Q: The target is a DUF1667 domain-containing protein from Clostridiaceae.

Target sequence: MECKKLICIGCPKGCELTVFLDGKQVTKVEGNHCKKGAAYGEKEVTAPTRIVTSTVPVLEGEIPVVPVKTAFDIPKDKILACVQALKNVKVTAPVEIGDVIVHDIVHTGVDVVATKKIRVNATKKYLYKEL

Starting nanobody: EVQLVESGGGLVQAGGSLRLSCAASGRTFRNLIVGWFRQAPGKERTFVARIYASDDYTYYADSVKGRFTISRDNAKNTVYLQMNSLKPEDTAIYYCAARHEVIYEGSKVYWGQGTQVTVSS

Structure prediction before any mutation:
Amino acid sequence: MECKKLICIGCPKGCELTVFLDGKQVTKVEGNHCKKGAAYGEKEVTAPTRIVTSTVPVLEGEIPVVPVKTAFDIPKDKILACVQALKNVKVTAPVEIGDVIVHDIVHTGVDVVATKKIRVNATKKYLYKEL
Amino acid sequence: EVQLVESGGGLVQAGGSLRLSCAASGRTFRNLIVGWFRQAPGKERTFVARIYASDDYTYYADSVKGRFTISRDNAKNTVYLQMNSLKPEDTAIYYCAARHEVIYEGSKVYWGQGTQVTVSS
Repeated sequence: MECKKLICIGCPKGCELTVFLDGKQVTKVEGNHCKKGAAYGEKEVTAPTRIVTSTVPVLEGEIPVVPVKTAFDIPKDKILACVQALKNVKVTAPVEIGDVIVHDIVHTGVDVVATKKIRVNATKKYLYKEL
Repeated sequence: EVQLVESGGGLVQAGGSLRLSCAASGRTFRNLIVGWFRQAPGKERTFVARIYASDDYTYYADSVKGRFTISRDNAKNTVYLQMNSLKPEDTAIYYCAARHEVIYEGSKVYWGQGTQVTVSS
């Protein structure tokens, strides 16, 4: 029987958890002060996942960035790749809440979506050689 | 990949009207920003009009405001340029161009082959 120790981030107290394993099976979680801590401990050692939030530059928008998030959790070991993939992405206004900014981020099957409406900056002139 | 085909060009007398069409291939049409550019003989290609991925947002060169109207029909994957009160100085090859609203490394602008508009006095 193995045990792993970790700090719960699902609780404001930051409880120190002890997760007991038999092979790959979690048998017990101790040290939590709330039920969320026990669920966190089991998930973290078996299949940790996270929502990733970030920002993406907005061209020709009233605001020059839009907040984005993964539509669902993605594996924790893909978070860095997700953030790096977003560094090279820009979007042209307008942006609506829920707009898919990146489809299938880093092969997770999960989309990255906008969380704020950004309108076109109506006062800018767009007289360029380029579209 | 996007392919663009312009149509509707021709010869028209000053004061007349003409409607250009830009048919786009692809499933992502409603995410395209589409514009019209024109090139008069011996001159550089210049901006005419742009329609954003949202139908509510359009922008026009000052020289065509009030005379030209850009619109899109997402069901037909087509962008239109309605040109009214045409003048001889509107004579040019008109090009449709498009790009996706989301830009990645390697993103590009797609261009049509152009359609000739000639406005006679």

A: All structures and changes in binding discussed here are computed predictions, not measurements.

Q: Numbering each chain sequentially, what does I103S in the binder's CDR3 do?

A: The mutant is predicted to bind far worse and is dropped. Binder Ile103 makes a backbone-to-backbone hydrogen bond with target Lys90, but with serine no reliable complex emerges. Serine could make the same bond, so the branched isoleucine may help hold the backbone in shape.

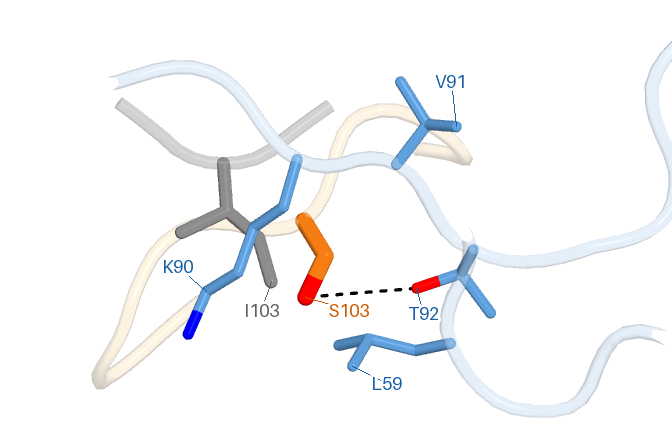
I103S near target Lys90, Val91 and Thr92, with the old side chain gray, the new one orange and target residues blue. Dashes in these pictures mark polar contacts in a single prediction; only those that persist from model to model count as bonds in the text.

Q: What about A97W, at the base of CDR3?

A: Predicted affinity falls sharply, so the starting design stays. Binder Ala97 only grazes target Leu131, and the tryptophan mutant cannot be placed with confidence. There is probably too little room for so large a ring.

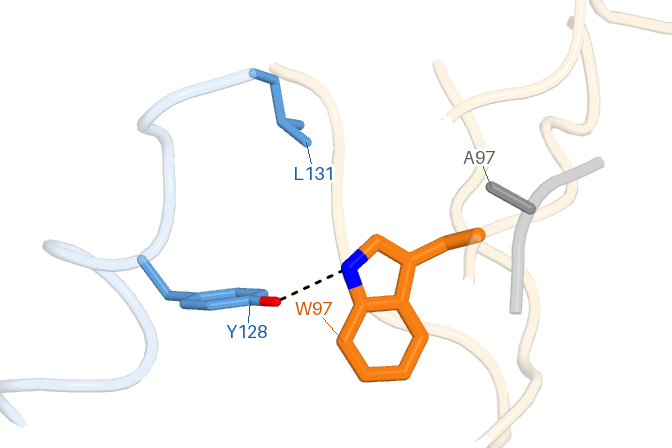
A97W beside target Tyr128 and Leu131.

Q: How does E105P in CDR3 fare?

A: It is predicted to bind better and becomes the best design so far. Binder Glu105 hardly reaches target Asn88, whereas proline rests against it and may also stiffen the loop. Elsewhere, binder Phe47 gains contact with target Tyr128, although binder Asp55 comes near the similarly charged target Glu96.

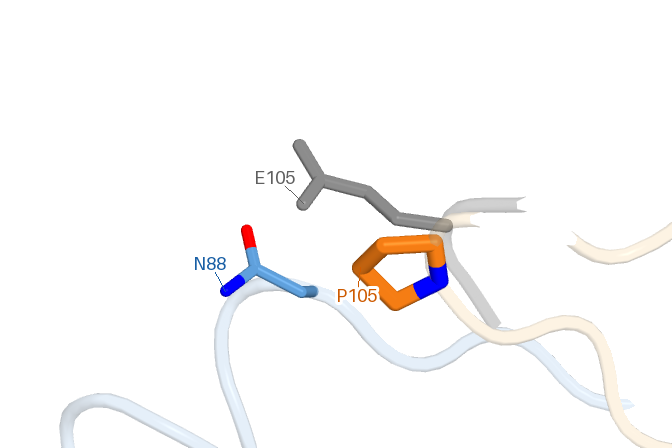
E105P next to target Asn88.

Q: And R99V, in the same loop?

A: This is predicted to weaken binding greatly, so arginine stays. Binder Arg99 hydrogen-bonds to target Thr92 and the backbone of target Leu131, while also lying against that leucine. Valine's short, nonpolar side chain cannot make those bonds, which may be why the mutant has no dependable binding position.

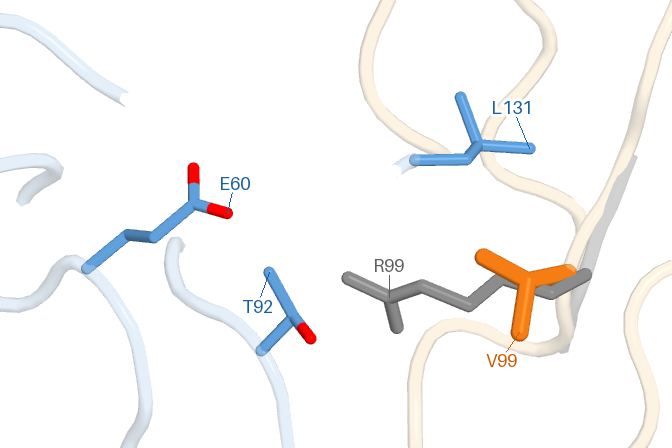
R99V laid onto the earlier design's pose, with target Glu60, Thr92 and Leu131.

Q: What happens with Y104G in CDR3?

A: Predicted affinity is about the same, and the mutant is not adopted. Binder Tyr104 contacts target Val89 and hydrogen-bonds to the backbone of target Ile101, while glycine merely brushes target Asn88. The tyrosine's contacts apparently add little.

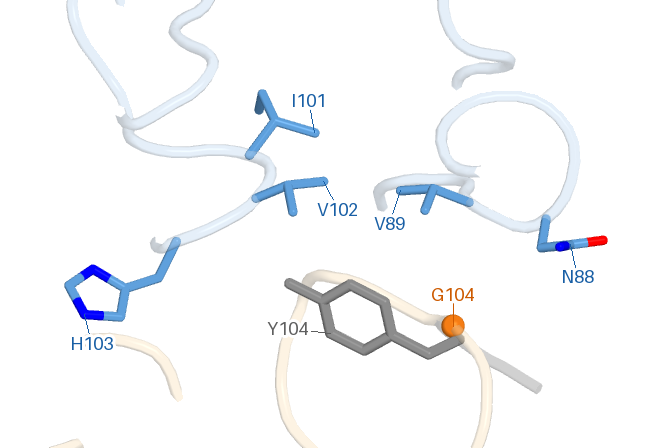
Y104G with target Asn88, Val89 and Ile101.

Q: Suppose G35D in CDR1 is combined with Y104S and V109P in CDR3?

A: The combination is far inferior by the score and is discarded. Beforehand, binder Val109 sits against target Leu131, binder Gly35 skims it, and binder Tyr104 meets target Val89 and Ile101. Afterward, there is no convincing complex. Since position 104 tolerates glycine, a charge near the leucine or a proline-distorted backbone seems the likelier cause, but neither is tested alone.

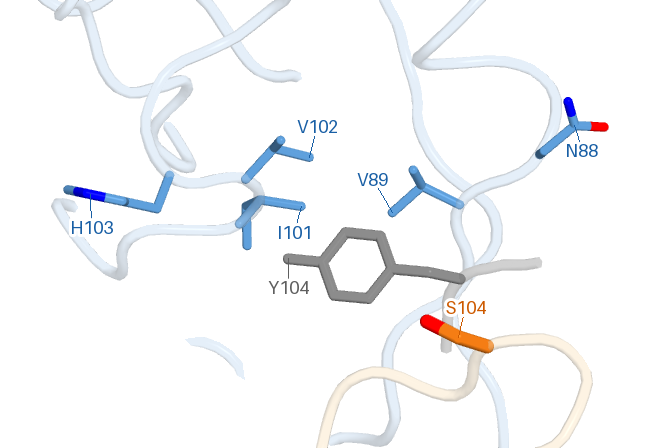
Y104S with target Asn88, Val89 and Ile101.

Q: What does Y59D do in CDR2?

A: Predicted affinity falls steeply, and tyrosine is retained. Binder Tyr59 lightly touches target Lys125 and Tyr126, and aspartate just reaches target Lys124. Those marginal contacts explain little, but the salt bridge between binder Arg50 and target Glu60 also disappears. The new negative charge may disturb that pairing.

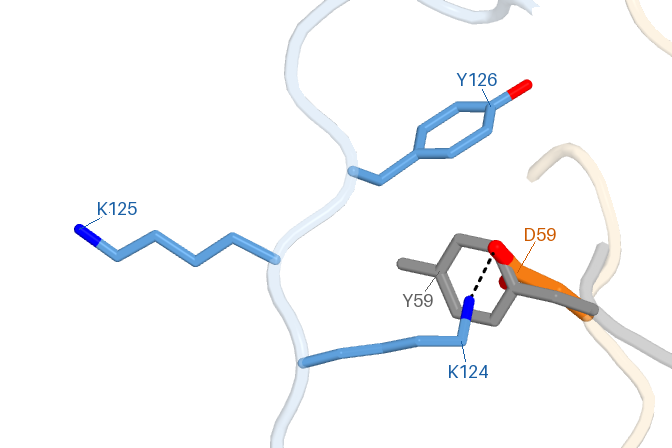
Y59D near target Lys124, Lys125 and Tyr126.

Q: And V109Y, toward the end of CDR3?

A: It is predicted to bind worse, so valine stays. Both side chains lie against target Leu131, and tyrosine adds a hydrogen bond to its backbone. However, binder Ser54 loses its packing against target Pro94, suggesting that the larger ring shifts the nanobody's seating.

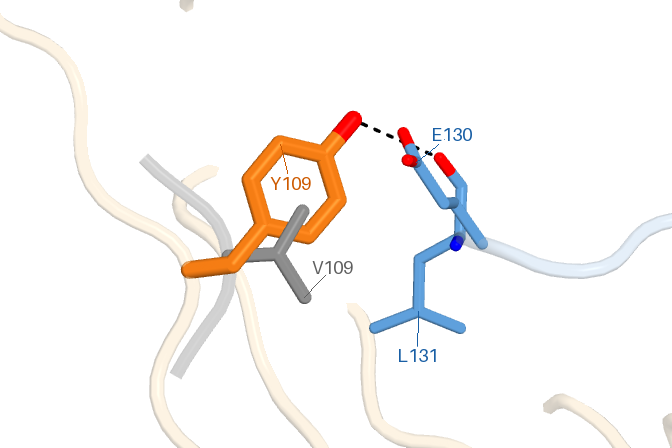
V109Y beside target Glu130 and Leu131.

Q: How does Y52R in CDR2 compare?

A: It is much inferior by the score and is set aside. Binder Tyr52 hydrogen-bonds to target Glu60 and nestles among target Glu60, Thr92, Pro94 and Val120. Arginine bonds to the Thr92 and Pro94 backbones but packs only against Pro94. Among other losses, the backbone bond between binder Glu101 and target Thr92 breaks. A flat ring seems to fill this patch better than a flexible, charged chain.

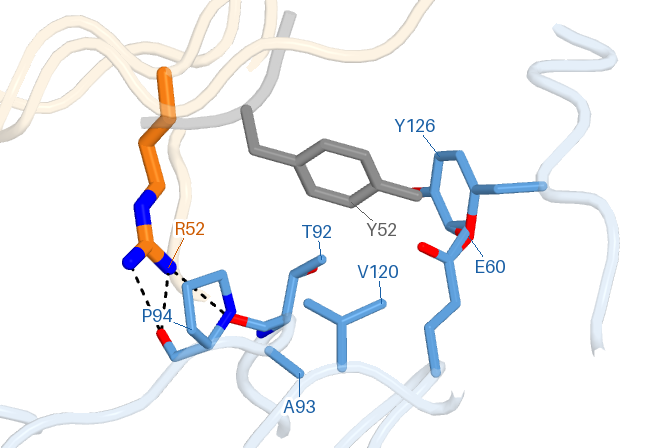
Y52R among target Glu60, Thr92, Pro94 and Val120.

Q: What about S54G, also in CDR2?

A: Predicted affinity rises, making this the best design so far, with E105P retained. Binder Ser54 rests on target Pro94, which glycine scarcely touches, so the contacts do not explain the gain. Glycine may let the loop turn with less strain.

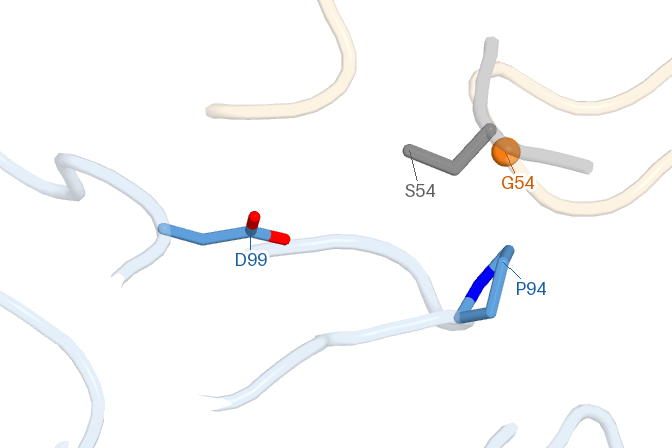
S54G near target Pro94 and Asp99.

Q: What does Y104G do on this background?

A: Predicted binding is essentially unchanged, and the best design so far keeps its tyrosine. Here binder Tyr104 only skims target Asn88 and Val89, and glycine still grazes Asn88, so there seems little to lose.

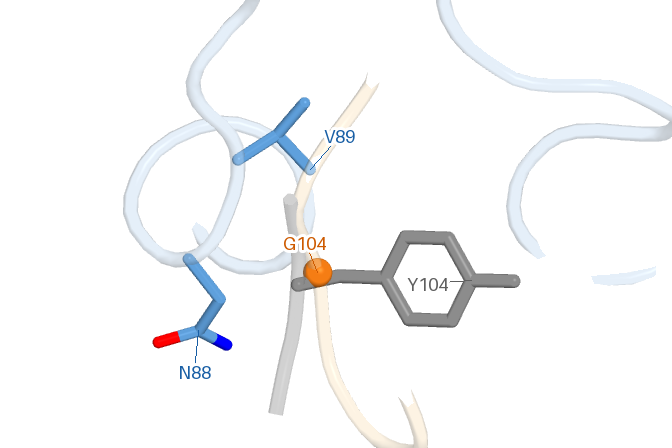
Y104G beside target Asn88 and Val89.

Q: And Y59R in CDR2 together with E101K and Y104G in CDR3?

A: They are predicted to strengthen binding, and all three are carried forward. Binder Arg59 keeps the contact that Tyr59 now has with target Tyr128, adding hydrogen bonds to it and to the backbone of target Asn121.

Binder Glu101 sits near the negative target Asp99, and lysine turns that likely repulsion into a salt bridge. It preserves the backbone bond with target Thr92, lies against target Val91 and hydrogen-bonds to the backbone of target Pro94. Binder position 104 remains at the fringe, near target Asn88. Both new positive residues plausibly help, but their contributions cannot be separated.

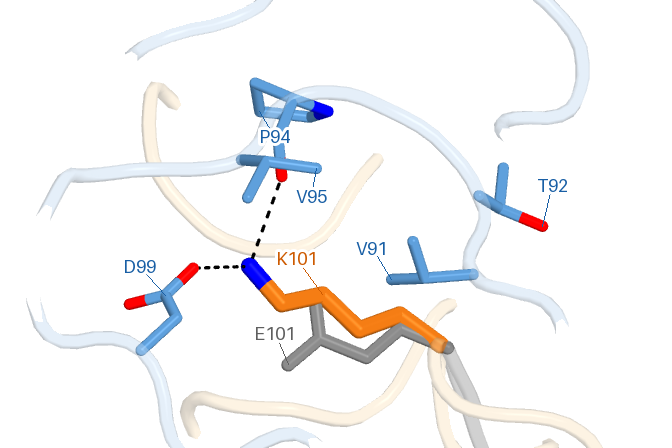
E101K with target Val91, Thr92, Pro94 and Asp99.

Q: What comes of D55W in CDR2?

A: The mutant is about level by the score and is not kept. Binder Asp55 leans on target Pro94, whereas tryptophan finds no lasting contact. Binder Tyr57 trades target Ala122 for Pro94, which may compensate.

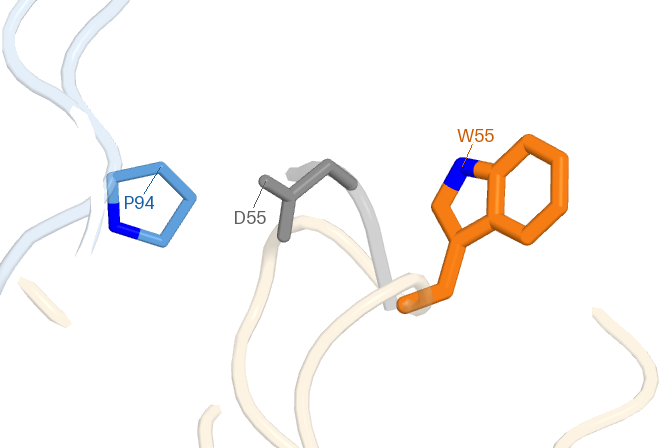
D55W near target Pro94.

Q: How about V109T in CDR3?

A: Predicted affinity hardly moves, so valine remains. Threonine has a similar branched shape and likewise sits against target Leu131. Binder Arg50 gains a hydrogen bond to that leucine's backbone, and binder Asp62 a salt bridge with target Lys125, without evident benefit.

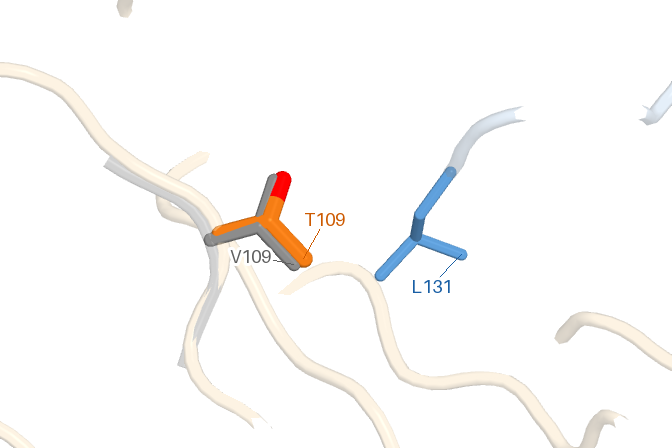
V109T beside target Leu131.

Q: What about A53P in CDR2 with K101P and I103E in CDR3?

A: This mutant is predicted to bind worse and is dropped. Binder position 53 grazes target Pro94 either way, and binder Glu103 keeps isoleucine's backbone bond and packing with target Lys90. Binder Pro101 retains the backbone bond with target Thr92 but loses lysine's contacts with target Val91, Pro94 and Asp99. Binder Asp55 also leaves Pro94, while binder Arg50 gains a bond to the backbone of target Glu130. Losing the lysine is a plausible cause, though it is not isolated.

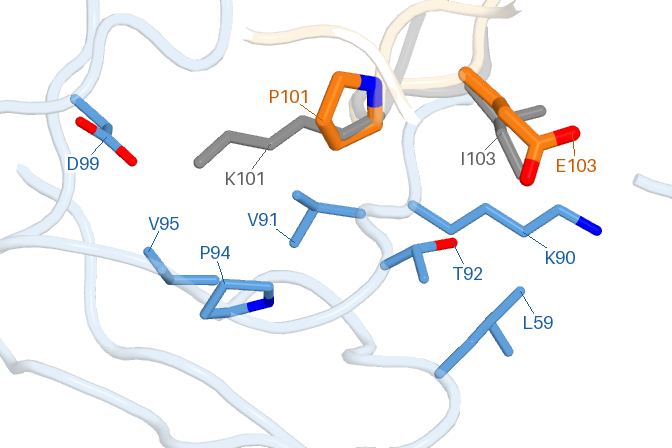
K101P and I103E with target Lys90, Val91, Thr92, Pro94 and Asp99.

Q: Which design is best overall?

A: The one carrying S54G, Y59R, E101K, Y104G and E105P. It is predicted to bind far better than the start, with a confidently modelled interface.

Its sequence: EVQLVESGGGLVQAGGSLRLSCAASGRTFRNLIVGWFRQAPGKERTFVARIYAGDDYTRYADSVKGRFTISRDNAKNTVYLQMNSLKPEDTAIYYCAARHKVIGPGSKVYWGQGTQVTVSS

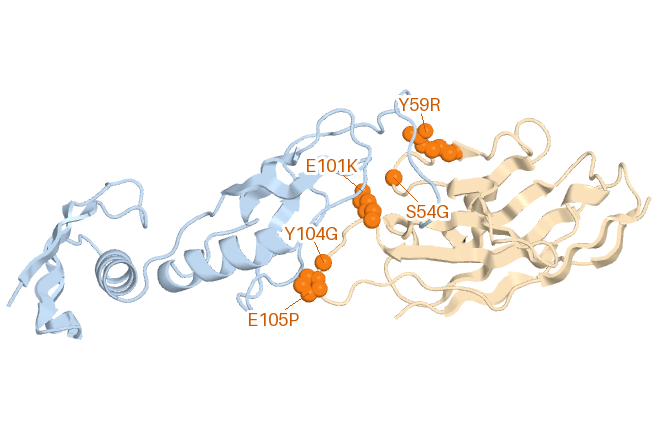
The whole final complex, with the target pale blue, the binder pale orange and side chains that differ from the start as orange spheres.

Q: What does this target want from a binder?

A: The predictions favor a CDR3 whose backbone pairs with target Lys90 and Thr92, with isoleucine at binder position 103 and proline at 105. They favor enclosing target Leu131 with binder Ile33, Phe37, the hydrogen-bonding Arg99 and a compact valine or threonine at 109. In CDR2, they favor aromatic Tyr52 against target Pro94 and Val120, binder Arg50 paired with target Glu60, and glycine at 54. Binder Lys101 facing target Asp99 and binder Arg59 facing target Tyr128 are favored as part of a combination.

Binder positions 55 and 104 appear more forgiving. The changes to avoid, by these predictions, are bulky rings at 97 or 109, aspartate at 59, arginine at 52, valine at 99 and serine at 103.